# Shaping a minibinder against a phosphohexomutase-family protein

The binder covers a largely helical surface of an alpha-D-phosphohexomutase alpha/beta/alpha domain-containing protein from a marine sediment metagenome. A strip of leucines and valines runs into a lysine-rich stretch at one end and borders a loop at the other. All structures and binding outcomes here come from computation, not experiment.

Target sequence, possibly a single domain: MKTLMISVSGVRGIVGEALIPEIVTKFSAAFGEFLSTGPILVGSDTRTSNEMFRLSVLSGLISIGSEVIDVGVCPTPTLQLMVEKLHASGGIVISGSHNPAEWNALKFVRSDGLFLYPEEGKKVIQIYNKDMIKRAPWNHLGRIYKENSAIENHLNQVLKVVNEKKSEVKNLKLL

Starting binder, with three helices: MSISDEKFLEFLDKASDLVEAALERAKNGGDAEAMEEFIESLEKLIDEYSDNDDAQNLFYYLFRR

In silico complex, binder last:
């Protein structure tokens, strides 16, 4: 019950047991340390514990001097799209997905919108375990911006692709 | 045009109606709720076209997870 479940896509556990604010803050900072310079997106689903962990994620990222773009409550694919669209260095999704309500998770997203490869996950874990996190000085802490357009951007992209496909099918007149 | 292509166009028309309704609702507030309802409706639509590979493949592409 006290075991963190660490995988390629991130870290998950039972809230208040294995998954606690201190661990989430440090994992977020470790992931931010792993990434290239650039903004990091943060998003979440609607689980009760998400506000607590959102604060932990934000704190960890600004503590290392990262620029953070909070995209709010949105589906995981919406954040993945926005990472690419905004040319961010990566993103963190706070989502329990299909797990029971007492679970939650961080999922780490690459700059190309995909989840981490196994070797990248190992590097983040190494940074975490060895405490290889360079904290920013008090006068160079990160900043947080709010991005309110993520869902509209995703819906517009879906509509664009659907319309393009309609045109392609209708134009099948070739030999 | 094939019967499969006609079914795919039918799917696409219905999907675009769902997206347009979701966009309109999102403009009037509650964008997270609008997106959740859109995804649920789209999943049901995908099930209705479970015998059409193009519809299945497009949904997978749009929401690659």
């Amino acid at each position: 019950m006290k075991t963190l479940m660490i995988s390629v896509s991130g870290v998950r556990g039972i809230v208040g047991e294995a998954l606690i604010p201190e661990i989430v803050t440090k994992f977020s900072a470790a992931f931010g340390e792993f990434l290239s310079t650039g903004p990091i997106l943060v998003g979440s689903d609607t689980r009760t514990s998400n506000e607590m962990f959102r604060l932990s994620v934000l704190s960890g990222l600004i503590s290392i001097g990262s620029e953070v773009i909070d995209v709010g409550v949105c589906p995981t694919p919406t954040l993945q799209l926005m990472v690419e669209k905004l040319h961010a260095s990566g993103g963190i999704v706070i989502s329990g997905s299909h797990n029971p309500a007492e679970w939650n998770a961080l999922k780490f997203v690459r700059s190309d919108g995909l989840f981490l490869y196994p070797e990248e996950g190992k590097k983040v874990i190494q940074i975490y375990n060895k405490d290889m996190i360079k904290r920013a000085p008090w006068n160079h802490l990160g900043r947080i911006y709010k991005e309110n357009s993520a869902i509209e951007n995703h819906l517009n992209q879906v509509l664009k692709v659907v319309n393009e496909k309609k045109s392609e099918v209708k134009n099948l007149k070739l030999l | 045009m094939s019967i499969s292509d006609e079914k795919f166009l039918e799917f696409l028309d219905k999907a675009s109606d769902l997206v347009e309704a979701a966009l309109e609702r999102a403009k009037n507030g509650g964008d997270a709720e609008a997106m959740e309802e859109f995804i649920e409706s789209l999943e049901k639509l995908i099930d209705e076209y479970s015998d059409n590979d193009d519809a299945q493949n497009l949904f997978y592409y749009l929401f690659r997870r």

The binder has 65 residues, and every residue numbered higher belongs to the target. Each candidate is built on the baseline, the best design so far, and compared with it.

## M1L/S16E/V19T

At the outset, M1 grazes the target's V169. In helix 1, S16 hydrogen-bonds to K166 and V19 rests against L155, V158 and L159. Relative to the starting design, M1L/S16E/V19T raises predicted affinity.

L1 lies against V169 and K173, E16 forms a salt bridge with K166, and T19 keeps valine's partners. The backbone of L62 also gains a hydrogen bond to H154. The charge pair and better terminal packing plausibly help, though neither is tested alone. This candidate becomes the baseline.

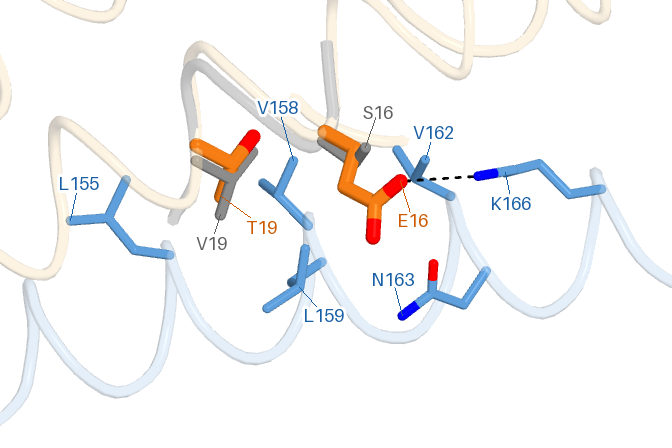
V19T and S16E near L155, V158, L159 and K166, with old side chains gray, new ones orange and target residues blue. In every panel, a dashed line is a polar contact in that particular model; a bond that most other predictions lack is treated as absent in the text.

## L23H/Y61M/R65H

L23 contacts L155, and Y61 in helix 3 contacts V161. The terminal R65 pairs with E84 and hydrogen-bonds to the backbone of D112. With these substitutions, predicted binding goes down.

H23 keeps L155 and adds a hydrogen bond to N156, but M61 only brushes V161 and H65 finds no lasting partner. Histidine is shorter than arginine and mostly neutral, so the lost salt bridge is a likely cost.

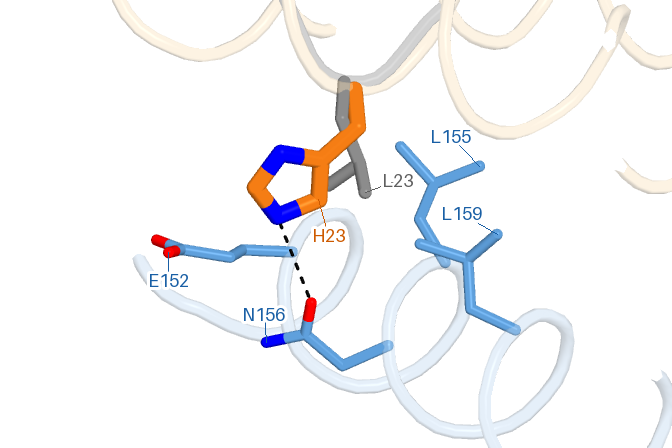
L23H beside E152, L155, N156 and L159.

## L12I/D13E

In helix 1, L12 nestles among V162, K165 and K166, while D13 forms a salt bridge with K166. When L12I/D13E is tried, binding drops, per the model.

I12 retains leucine's neighbors, but E13 merely skims K166 and K170, and F8 loses K165. Keeping a charge does not guarantee keeping its salt bridge. Isoleucine's branch near the backbone may also fit less well.

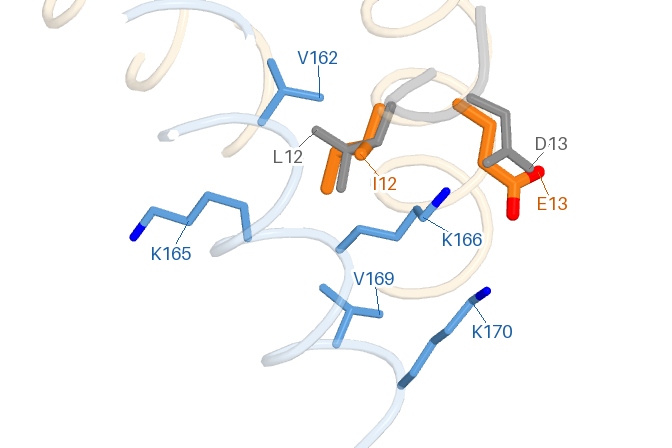
L12I and D13E facing V162, K165, K166, V169 and K170.

## L9N/L62Q

L9 lies against K166, V169 and K170. L62 covers V158 and V161, with its backbone bonded to H154. Against the baseline, this pair sharply lowers predicted affinity.

N9 hardly reaches K166 and Q62 keeps only V161. L58 picks up V161, but L1 loses V169 and D31 loses I151. Polar amides are probably poor replacements for leucine on these surfaces, which include the hydrocarbon stems of lysines.

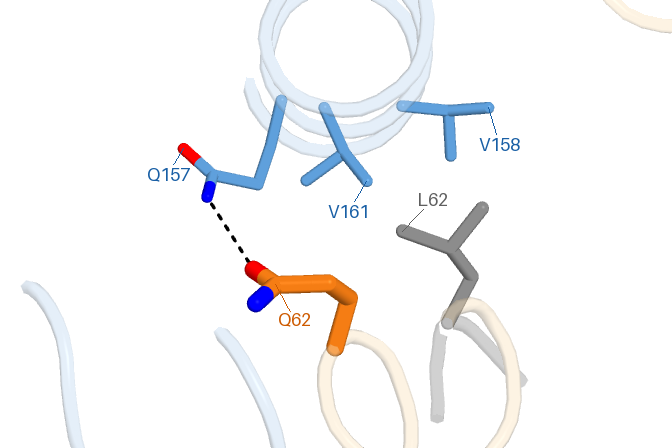
L62Q next to Q157, V158 and V161.

## D5M/A26V

These helix 1 residues are peripheral, D5 grazing V169 and A26 grazing L155. With D5M/A26V, predicted binding stays put.

M5 now rests on V169 and V26 meets I151, E152 and L155, while K27 gains E152 and E36 gains P75. However, L1 loses V169 and D31 loses I151, so the larger side chains may simply take over surface already covered. Neither is carried forward.

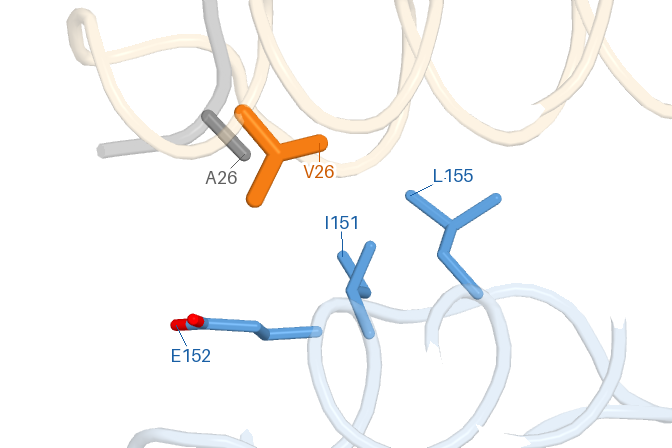
A26V alongside I151, E152 and L155.

## T19V/E20Q/F63L

T19 sits against L155, V158 and L159, and E20 against L159. In helix 3, F63 spans P77, H154 and V158. In this candidate, modelled binding holds steady.

V19 and Q20 keep the same partners. L63 retains only a faint touch on P77, but F38 moves onto V158, perhaps compensating. Threonine and valine have similar shapes, which seems to matter more at 19 than the hydroxyl does. The baseline is unchanged.

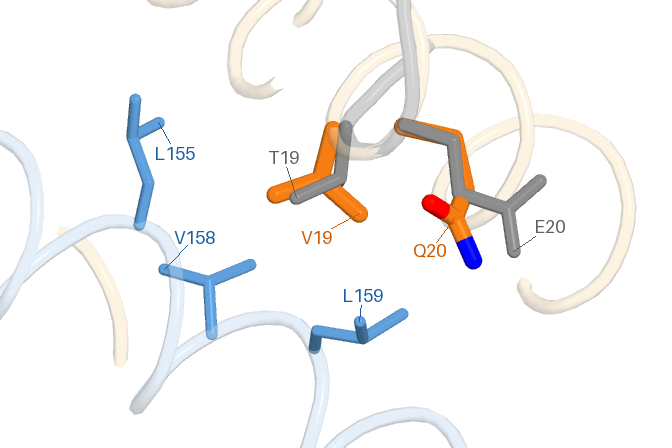
T19V and E20Q by L155, V158 and L159.

## D5E/L12M

D5 is at the fringe of V169, and L12 fits among V162, K165 and K166. Compared with the baseline, D5E/L12M lowers predicted affinity.

E5 remains marginal and M12 keeps leucine's partners, but both F8 and L58 lose K165. Flexible methionine may support the surrounding packing less well than leucine.

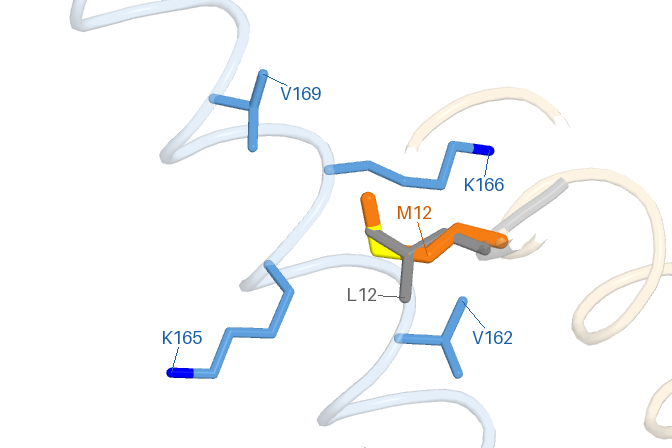
L12M among V162, K165, K166 and V169.

## L9Y/F63H

L9 covers K166, V169 and K170, while F63 covers P77, H154 and V158. Here, predicted binding goes down steeply.

Y9 keeps the same neighbors, whereas H63 only brushes P77, and F38 gains V158. The leucine at 63 shed the same contacts without a net penalty, so their loss is an incomplete explanation. Tyrosine's bulk or histidine's polarity may be responsible.

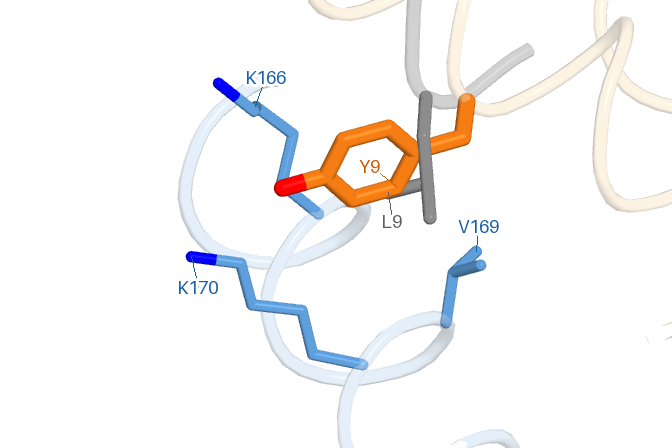
L9Y against K166, V169 and K170.

## L12K/I39K

L12 contacts V162, K165 and K166, and I39 in helix 2 rests on the target's loop residue P75. With both lysines in place, binding drops severely, per the model.

No reliable bound arrangement emerges, so new contacts cannot be assigned. Both substitutions put charge into hydrophobic contacts, and K12 might also be repelled by the target's lysines.

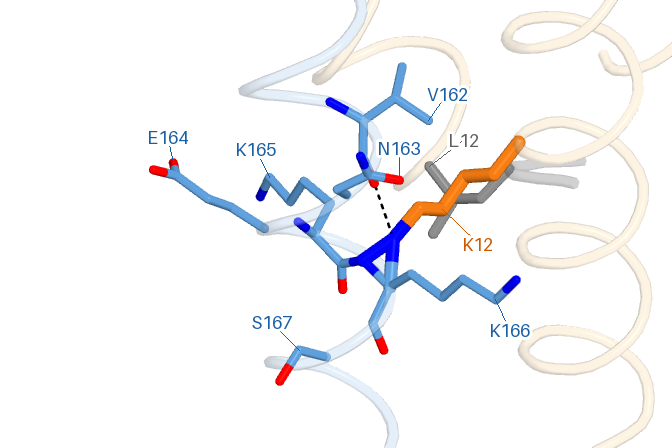
L12K with the target stretch from V162 to S167.

## L9T/L12K/E16R

All three binder residues engage K166, E16 through a salt bridge. L9 also meets V169 and K170, and L12 meets V162 and K165. This combination greatly lowers predicted affinity relative to the baseline.

T9 has no stable partner. K12 keeps V162 and hydrogen-bonds to the E164 backbone, while R16 bonds to N163 and the V162 backbone. D5 and F8 pick up K166, but L1 loses V169 and K173, and F8 loses K165. The new polar contacts apparently cannot repay the lost packing and added positive charge.

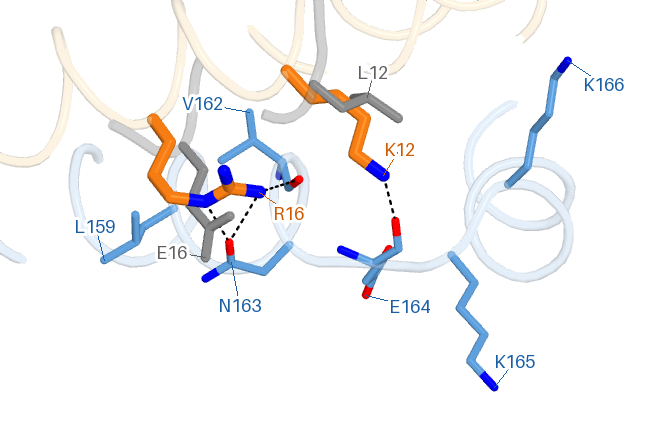
L12K and E16R near L159 and V162 through K166.

## T19F/D31I/Y61M

T19 touches L155, V158 and L159, D31 in helix 2 touches I151, and Y61 touches V161. For this candidate, predicted binding goes far down.

F19 no longer reaches V158, and its neighbors E20 and A22 lose L159 and L155, respectively. The ring may be too large and wedge the helices apart. I31 keeps I151, while M61 again slips to the edge of V161, which L58 picks up.

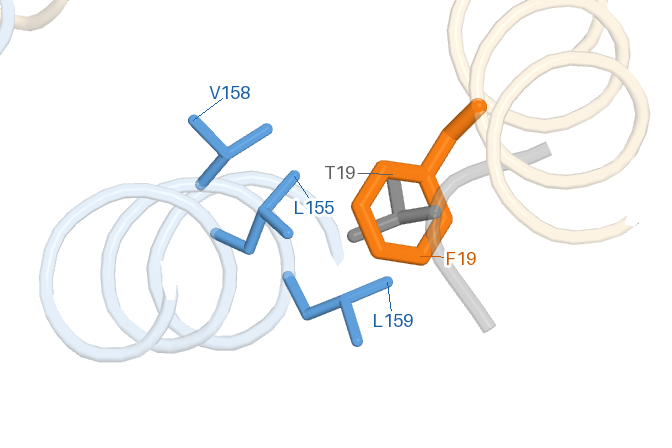
T19F facing L155, V158 and L159.

## F8W/A22R/D31V

F8 lies against K165 and V169, A22 against L155, and D31 against I151. Once all three are replaced, modelled binding drops sharply.

W8 and R22 keep their partners, V31 only skims I151, L58 loses K165, and K27 gains E152. These modest shifts do not explain so large a fall, although a long, charged arginine beside L155 is a reasonable suspect.

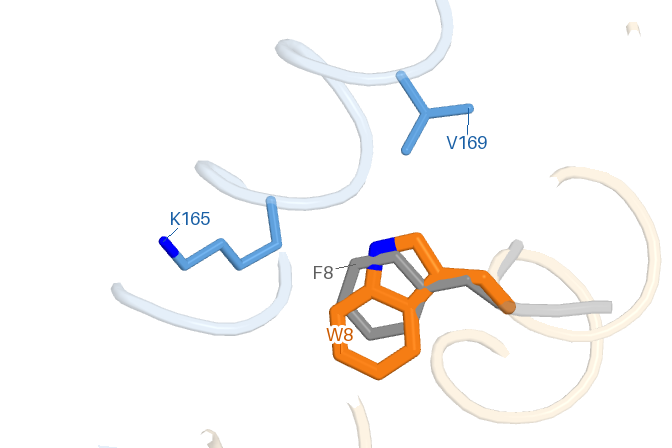
F8W beside K165 and V169.

## L9W/A22V/A32V

L9 contacts K166, V169 and K170, A22 contacts L155, and A32 in helix 2 contacts V73. Enlarging all three lowers predicted affinity from the baseline.

W9 loses K170, V22 keeps L155, and V32 adds I151. Extra hydrophobic bulk is not automatically useful, and it may crowd sites that are already filled.

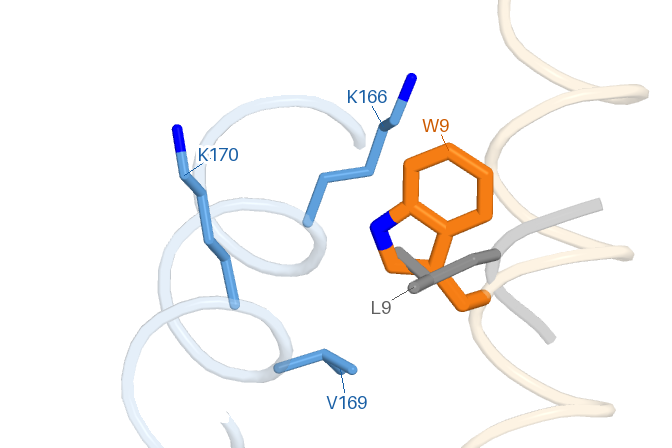
L9W next to K166, V169 and K170.

## E16L/L23M

E16 forms its salt bridge with K166, and L23 leans on L155. With E16L/L23M, predicted binding goes down.

L16 contacts V162 instead, M23 extends to L159, and E36 gains P75. Meanwhile, T19 loses L155 and E20 loses L159. Giving up the charge pair probably hurts, and methionine may displace its neighbors.

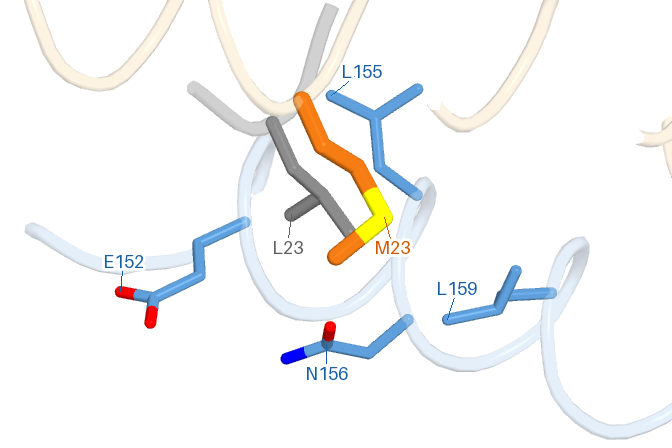
L23M near E152, L155, N156 and L159.

## L12F/A15Q

L12 sits among V162, K165 and K166, and A15, a turn along the helix, just reaches V162. When these substitutions are tried, binding drops steeply, per the model.

The complex cannot be placed with confidence, leaving no contacts to interpret. Two larger side chains near V162 may overfill the space.

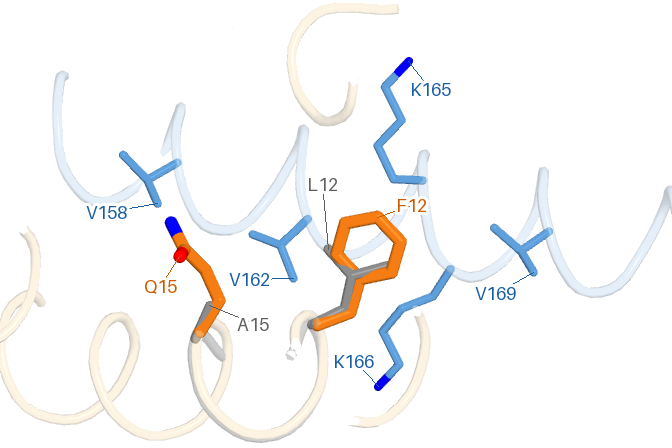
L12F and A15Q, laid onto the baseline's pose, near V158, V162, K165, K166 and V169.

## L1V/A22M

L1 reaches V169 and K173, while A22 sits against L155. Relative to the baseline, L1V/A22M lowers predicted affinity.

V1 has no persistent contact, probably because it is too short. M22 keeps L155 and E36 gains P75, but D31 loses I151 and Y61 loses V161. Every larger residue at 22 has accompanied a decline, though always with other substitutions.

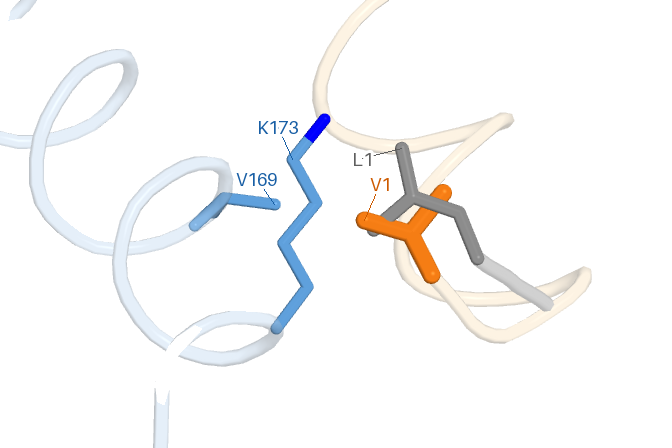
L1V with V169 and K173.

## E20K/D31P

E20 lies against L159, and D31, near the start of helix 2, lies against I151. With this pair, predicted binding goes up.

K20 and P31 keep those same partners, so the contacts do not explain the gain. Lysine's stem can cover a leucine, and proline often suits a helix's first turn. That backbone effect could distinguish it from isoleucine and valine at 31, but neither substitution is isolated. Both are carried forward.

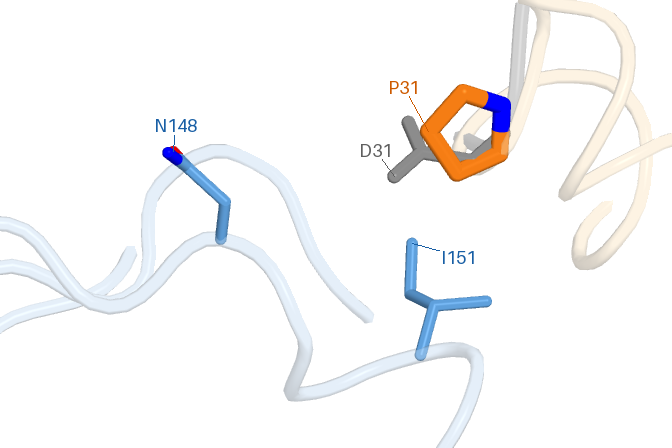
D31P near N148 and I151.

## What this target wants from a binder

The best design overall carries M1L/S16E/V19T/E20K/D31P and has a confidently predicted interface.

Final sequence: LSISDEKFLEFLDKAEDLTKAALERAKNGGPAEAMEEFIESLEKLIDEYSDNDDAQNLFYYLFRR

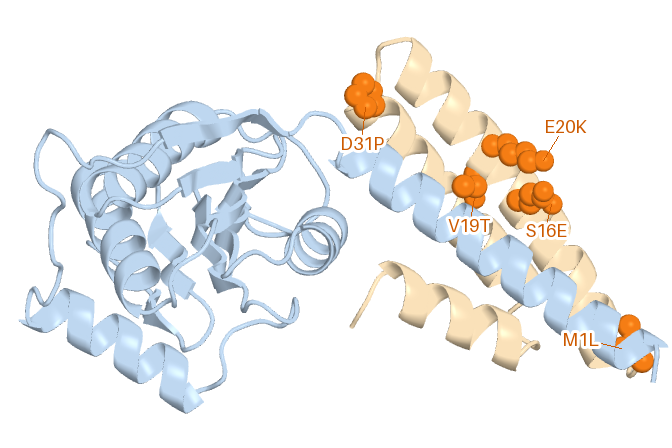
The final complex, with the target pale blue, the binder pale orange and side chains that differ from the start as orange spheres.

At the lysine-rich end, the predictions favor leucines at binder positions 1, 9 and 12, together with F8, covering V162, V169 and the lysine stems. They also favor the acidic D13 and E16, both paired with K166.

Along L155, V158 and L159, they favor compact threonine or valine at 19, alanine at 22 and leucine at 23, with K20 and P31 at the edges. M35, F38 and I39 cover the region around L155 and P75. Helix 3 supplies hydrophobic Y61, L62 and F63 against V161, V158 and P77, with leucine apparently tolerated at 63. A terminal arginine, R64 in the final model, pairs with E84.

The predictions disfavor polar or charged replacements for the contacting leucines, larger rings at 9, 12 or 19, added bulk at 22, and loss of the K166 salt bridges. Because substitutions always come in groups, these preferences are inferences, best supported at 9 and 12, where every candidate with a replacement is predicted to bind more weakly.